Q: The target is an S1 motif domain-containing protein from Actinomycetes, possibly a single domain of it: MTPWQEFFEAHAEGSVLDGVVARVLPFGAFVEVADGIHGLLVTDAAPEAGTRLPVRIEAIDVERRRFSLVKA

The starting nanobody, numbered sequentially along its chain, is: QVQLVESGGGLVQAGGSLRLSCAASESLFSADAMGWFRQAPGPEREFVATILWLEGRTYYRNSVKGRFTISRDNAKNTVYLQMNNMKPEDTAVYYCAAFGIGGSNYDDGADYWGQGTQVTVSS

A model of the two together, with the target as the first chain:
Amino acid sequence: MTPWQEFFEAHAEGSVLDGVVARVLPFGAFVEVADGIHGLLVTDAAPEAGTRLPVRIEAIDVERRRFSLVKA
Amino acid sequence: QVQLVESGGGLVQAGGSLRLSCAASESLFSADAMGWFRQAPGPEREFVATILWLEGRTYYRNSVKGRFTISRDNAKNTVYLQMNNMKPEDTAVYYCAAFGIGGSNYDDGADYWGQGTQVTVSS
Repeated sequence: MTPWQEFFEAHAEGSVLDGVVARVLPFGAFVEVADGIHGLLVTDAAPEAGTRLPVRIEAIDVERRRFSLVKA
Repeated sequence: QVQLVESGGGLVQAGGSLRLSCAASESLFSADAMGWFRQAPGPEREFVATILWLEGRTYYRNSVKGRFTISRDNAKNTVYLQMNNMKPEDTAVYYCAAFGIGGSNYDDGADYWGQGTQVTVSS
């Protein structure tokens, strides 16, 4: 079982997680929520890379191993 | 390598409409998000609209909500921006961007930007 599969056996849409900003984008950020597990945060005011913040899982795409986040 | 080419820009009167197209050289199927950005005279490129691959959710800059619509046609590898009821403050170079191409849960992929298309709204 992959780390991604294990992660999403324990978490679902609506789960609140601590994330670390990995890469800032003009409309948000990629945020790491577990080792090697990234989601796309959509926000007007993304913190700098390396910043820790609470996020909530909004939607999950199992086939693409991608998910979206919002600030918690 | 993905190349993005914007088209559809030009001169329009205030209150008018334009439709921008962004053609990709390869499939955009793997992108996490596609977006439109603009740069008016001044230092800052500003967010206009984005469409997420997940569920096709869209987000807009507040000043364009209700006037602009982002959409995509995956069969044509094309993203569109329909701009209605245009205002002089919409004058800018508009850029298309794709984020997270080729990414996965182990790699956040690559981002690509187009070269821009000029939109000018006369009063």

A: All structures and outcomes here are computed predictions, unconfirmed by experiment.

Q: Does L52V, in the binder's CDR2, improve or worsen predicted binding?

A: Neither; it looks neutral, so the starting design remains the running best. Val52 touches target Leu40, but the start has no reliable placement on the target to compare with.

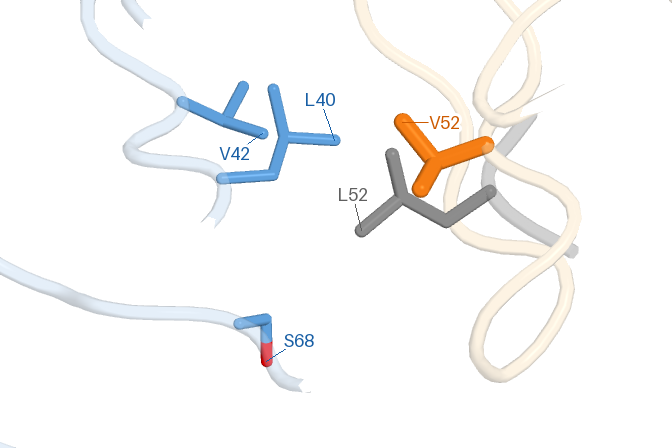
L52V beside target Leu40, Val42 and Ser68, with the old side chain gray, the new one orange and target residues blue. Dashes in these pictures mark polar contacts in a single prediction; the text counts only contacts that most of the models share.

Q: Is the interaction likely to be reinforced by L54Y, also in CDR2?

A: No, it is likely left as is, and Leu54 stays. The tyrosine meets target Leu40, Asp61, Arg64, Arg66 and Phe67, hydrogen bonding to the backbone of the last, yet these contacts bring no predicted advantage.

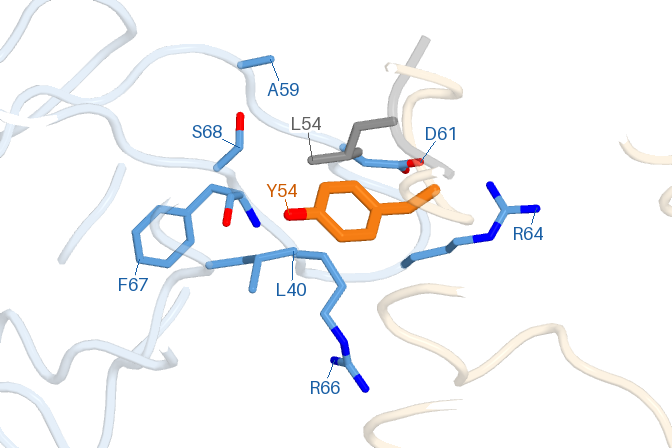
L54Y among target Leu40, Asp61, Arg64, Arg66 and Phe67.

Q: Is F99L, in CDR3, expected to hold the target more firmly than the running best does?

A: Yes, more firmly in the prediction, and it is carried forward. The previously uncertain placement now has Leu99 resting against target Phe27. A smaller hydrophobic side chain may fit beside that ring more easily.

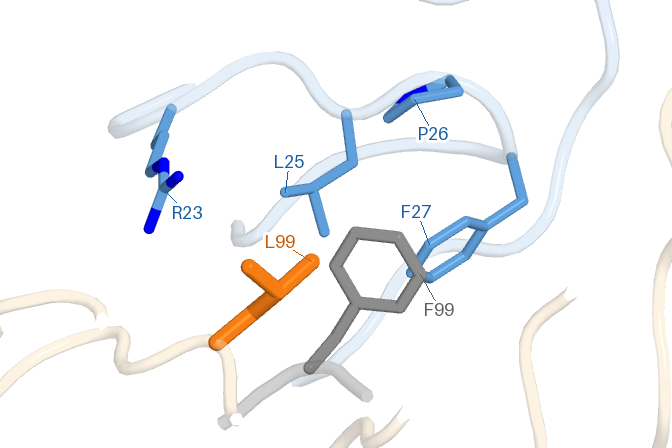
F99L near target Arg23, Leu25, Pro26 and Phe27.

Q: Is D111N, in CDR3, favourable or unfavourable for modelled binding?

A: Unfavourable, so Asp111 stays. It forms a salt bridge with target Arg23, which neutral asparagine cannot, and the variant has no dependable placement. The charge probably helps anchor this arrangement.

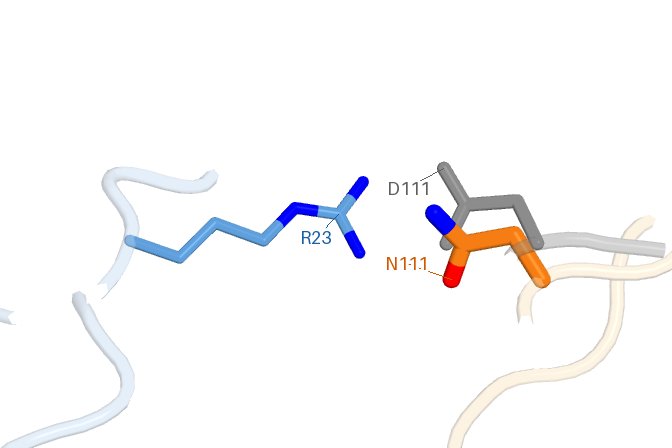
D111N laid onto the earlier design's pose, with target Arg23.

Q: Is the CDR3 variant G109A predicted to be a stronger binder than the running best, or a weaker one?

A: A weaker one, and it is dropped. Gly109 only grazes target Arg23, yet with alanine the binder's placement becomes uncertain. The loop may need glycine's backbone freedom.

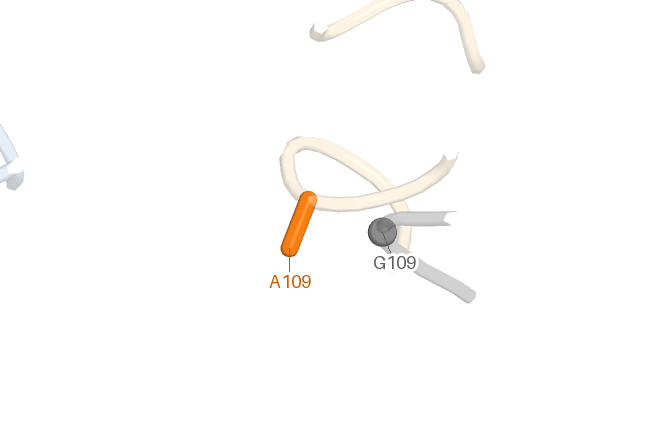
G109A laid onto the earlier design's pose, with no target residue close enough to draw.

Q: Can you tell me whether G100K, in CDR3, improves or worsens predicted binding?

A: It improves it, joining F99L in the running best. Gly100 brushes target Arg23 and Phe30, whereas Lys100 has no consistent partner, so the benefit seems indirect. The binder shifts: its Asp32 gains a salt bridge with target Arg64, and its Phe37 meets target Phe27. Its Ser30 backbone hydrogen bond moves from target Arg66 to Arg64, while its Ala31 and Phe47 release target Arg66 and Pro26, respectively.

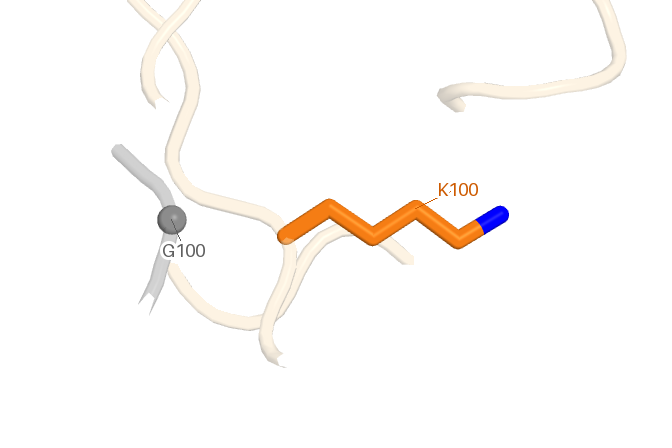
G100K with the old binder laid onto the new pose and no target residue close enough to draw.

Q: Is S30R, in CDR1, likely to reinforce the interaction?

A: No, it is predicted to undermine it severely, so Ser30 stays. In place of the backbone hydrogen bond to target Arg64, Arg30 lies against that residue, where the two positive charges probably repel. Binder Ile101 gains target Leu40, while binder Arg57 loses target Ala59.

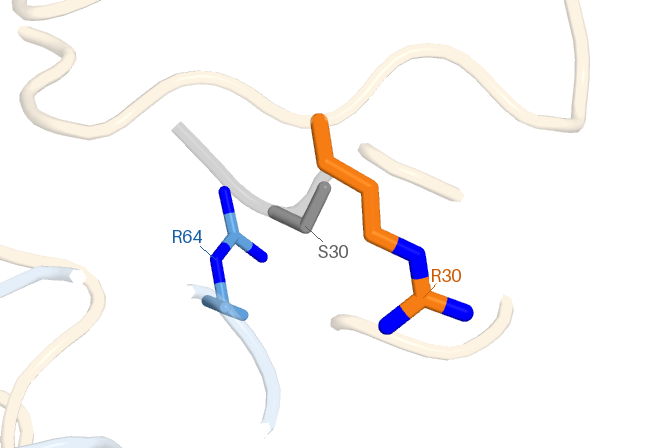
S30R beside target Arg64.

Q: I'm curious whether Y59L, in CDR2, leaves the target bound more firmly in the model.

A: No, less firmly, and it is set aside. Tyr59 touches target Val42 and hydrogen bonds to Glu58; leucine, lacking the hydroxyl, meets target Thr43 and Asp44 instead. The binder moves, and despite new contacts elsewhere, its Ser30, Asp32 and Trp53 all lose target Arg64, which may contribute.

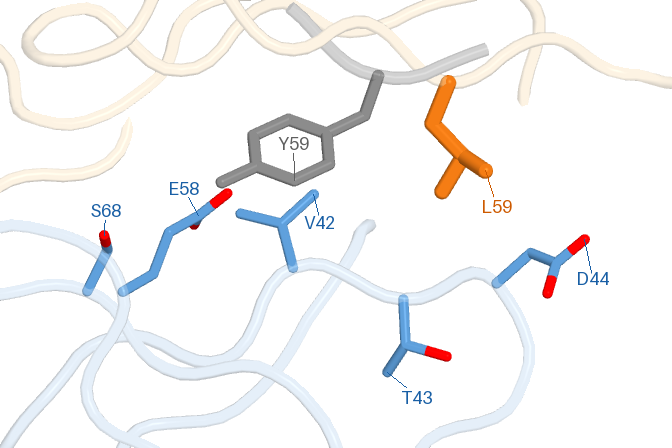
Y59L near target Val42, Thr43, Asp44 and Glu58.

Q: State whether D32Y, in CDR1, is favourable or unfavourable for predicted binding.

A: Strongly unfavourable, so Asp32 stays. Its salt bridges with target Arg64 and Arg66 give way to tyrosine contacts with target Phe30, Leu40 and Arg66, plus hydrogen bonds to the backbones of His38 and Phe67. The binder shifts, and its Ser30 and Trp53 also release Arg64. Charge pairing apparently matters more here than added packing.

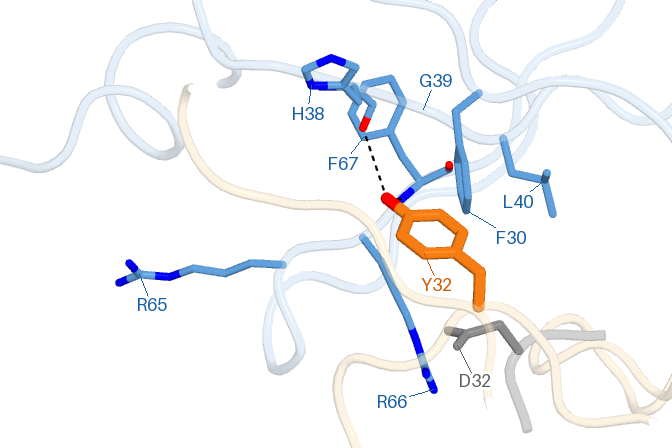
D32Y among target Phe30, His38, Leu40, Arg66 and Phe67.

Q: Would you expect L54F to make a stronger binder or a weaker one?

A: A weaker one is predicted, so leucine remains. Leu54 nestles among target Ala59, Asp61, Phe67 and Ser68, and phenylalanine keeps only Ala59 and Asp61. Since tyrosine offers no gain in the starting design either, an aromatic ring seems to add nothing here.

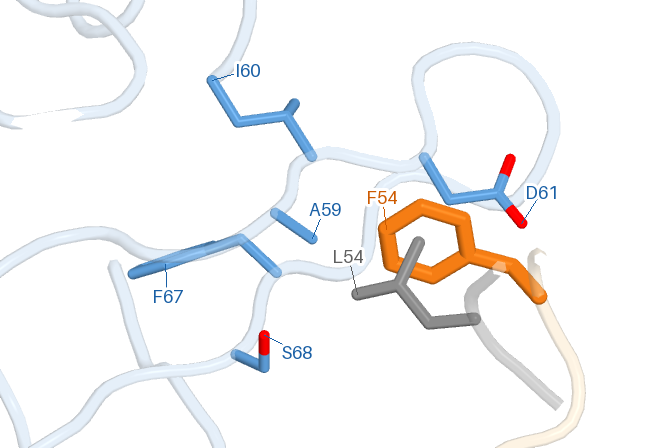
L54F near target Ala59, Asp61, Phe67 and Ser68.

Q: Does W53E, in CDR2, improve or worsen computed binding?

A: It worsens it and is discarded. Trp53 lies against target Arg64. Glutamate forms a salt bridge with that arginine but also approaches target Asp61, probably repelling it. Binder Ser30 and Asp32 lose their own bonds to Arg64.

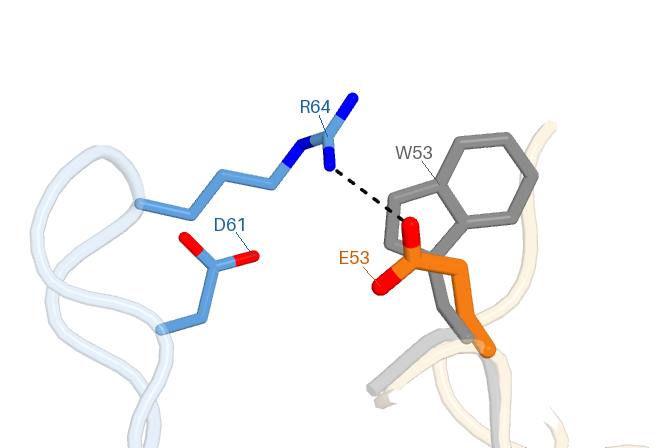
W53E with target Asp61 and Arg64.

Q: Is the interaction likely to be reinforced by I101M, in CDR3?

A: No, it is likely undermined, so Ile101 stays. Isoleucine touches target Phe30 and Arg66, and its backbone hydrogen bonds to the latter. Methionine keeps Phe30 but trades Arg66 for target His38, while binder Phe47 loses target Asp44. Releasing the arginine is a plausible cause.

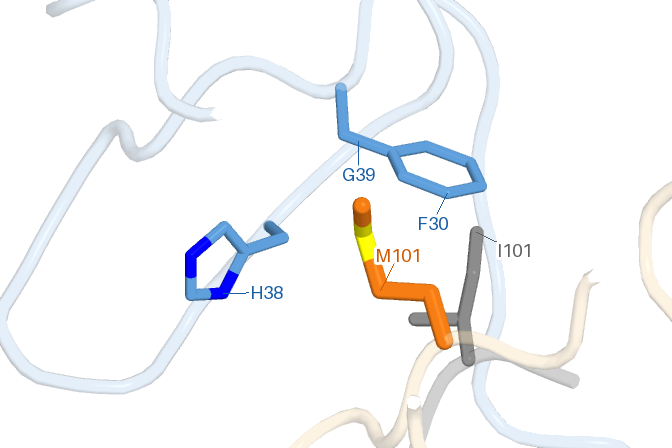
I101M with the old binder laid onto the new pose, near target Phe30, His38 and Gly39.

Q: Does R57Q, in CDR2, leave the target more firmly bound in the prediction?

A: No, less firmly, and arginine is retained. Arg57 lies along target Glu58 and Ala59, forming a salt bridge with the glutamate. Glutamine instead hydrogen bonds to target Ser68, apparently a poor exchange. Binder Phe47 gains target Phe27, but binder Leu99 loses target Leu40.

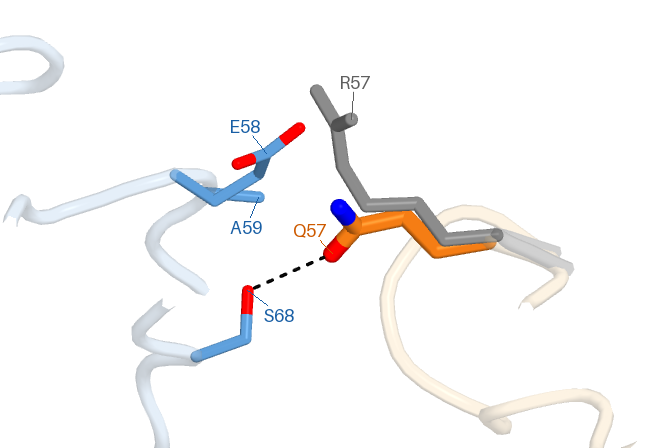
R57Q beside target Glu58, Ala59 and Ser68.

Q: Is D107L, in CDR3, favourable or unfavourable for predicted binding?

A: Favourable, and it joins the running best. Both residues hydrogen bond to target Arg23 through their backbone, so the contacts do not explain the gain.

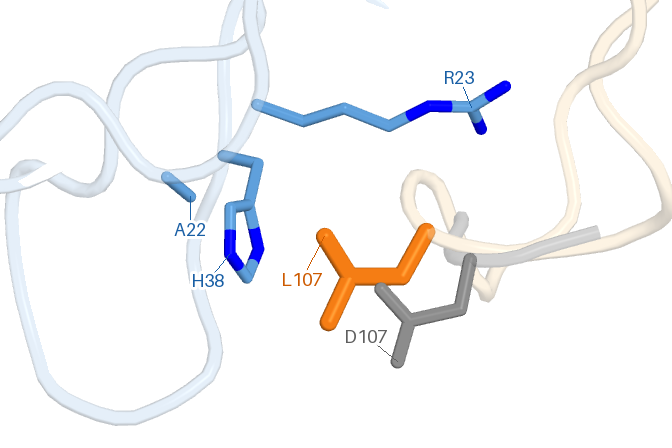
D107L near target Ala22, Arg23 and His38.

Q: Which better describes the modelled L52Y variant: a stronger binder than the running best, or a weaker one?

A: A much weaker one in the model, so Leu52 stays. Leucine touches target Val42, and tyrosine also reaches target Leu40. However, the binder shifts, and its Asp32 and Trp53 lose target Arg64, although its Asp111 pairs with target Arg23. With valine neutral in the starting design, excess bulk is the likely problem.

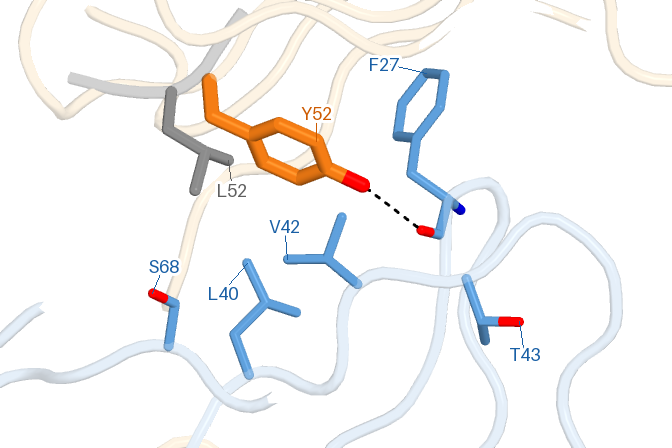
L52Y among target Phe27, Leu40, Val42, Thr43 and Ser68.

Q: Can you tell me whether L99A improves or worsens predicted binding?

A: It worsens it greatly and is dropped. Leu99 spans target Phe27, Phe30 and Leu40, whereas alanine only skims Pro26 and Phe27. Binder Ser30 and Leu107 also lose their backbone hydrogen bonds to the target. Leucine seems to suit a patch for which alanine is too small and phenylalanine too bulky or rigid.

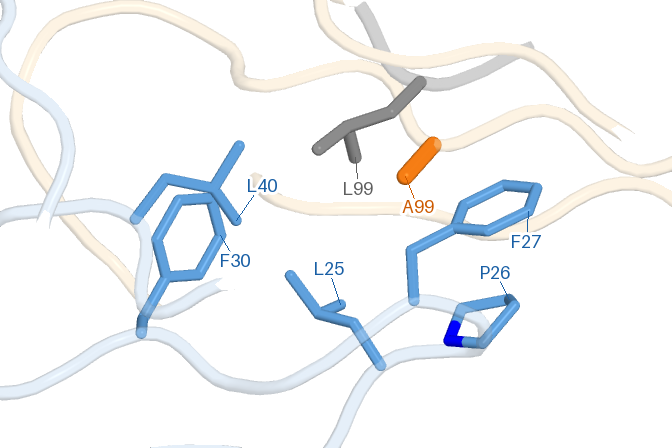
L99A near target Pro26, Phe27, Phe30 and Leu40.

Q: Is E55Y, in CDR2, likely to reinforce the interaction?

A: No, it is predicted to undermine it, so Glu55 stays. Glutamate sits near the like charge of target Glu13, while tyrosine touches target Ile60 and hydrogen bonds to its backbone. That exchange looks helpful, so the contacts leave this outcome unexplained.

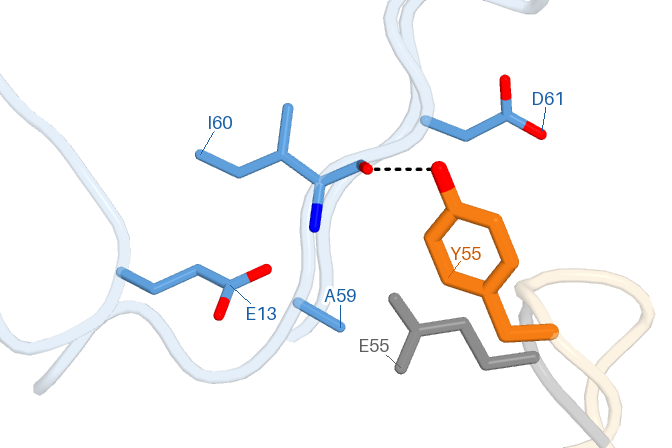
E55Y near target Glu13, Ala59, Ile60 and Asp61.

Q: Which design is best overall?

A: The one combining F99L, G100K and D107L: QVQLVESGGGLVQAGGSLRLSCAASESLFSADAMGWFRQAPGPEREFVATILWLEGRTYYRNSVKGRFTISRDNAKNTVYLQMNNMKPEDTAVYYCAALKIGGSNYLDGADYWGQGTQVTVSS

It is predicted to bind far better than the start, with moderate confidence in the modelled interface.

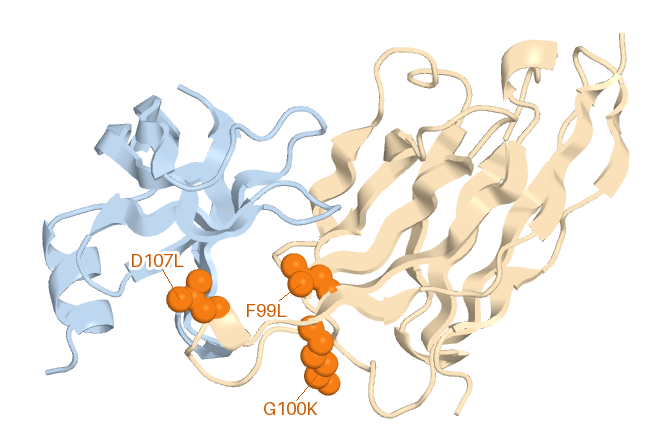
The whole final complex, target pale blue and binder pale orange, with the F99L, G100K and D107L side chains as orange spheres.

Q: What does this target want from a binder?

A: The predictions favour hydrophobic cover of the right size over target Phe27, Phe30, Leu40 and Val42, supplied by binder Leu99, Ile101 and Leu52. Target Arg64 and Arg66 suit an acid at binder position 32, supported by the binder's Trp53 ring and its Ser30 and Ile101 backbones. Target Glu58 suits the charge of binder Arg57 and the hydroxyl of Tyr59, while binder Leu54 fits beside target Phe67. In CDR3, the predictions also favour Lys100, Leu107, Gly109 and Asp111, for less certain reasons.

They argue against a positive charge at binder position 30, an acid at 53, aromatic replacements at 32, 52, 54 or 55, and shrinking 99 to alanine. Above all, they favour preserving the binder's bonds to target Arg64, since every design that trades them for other contacts fares worse.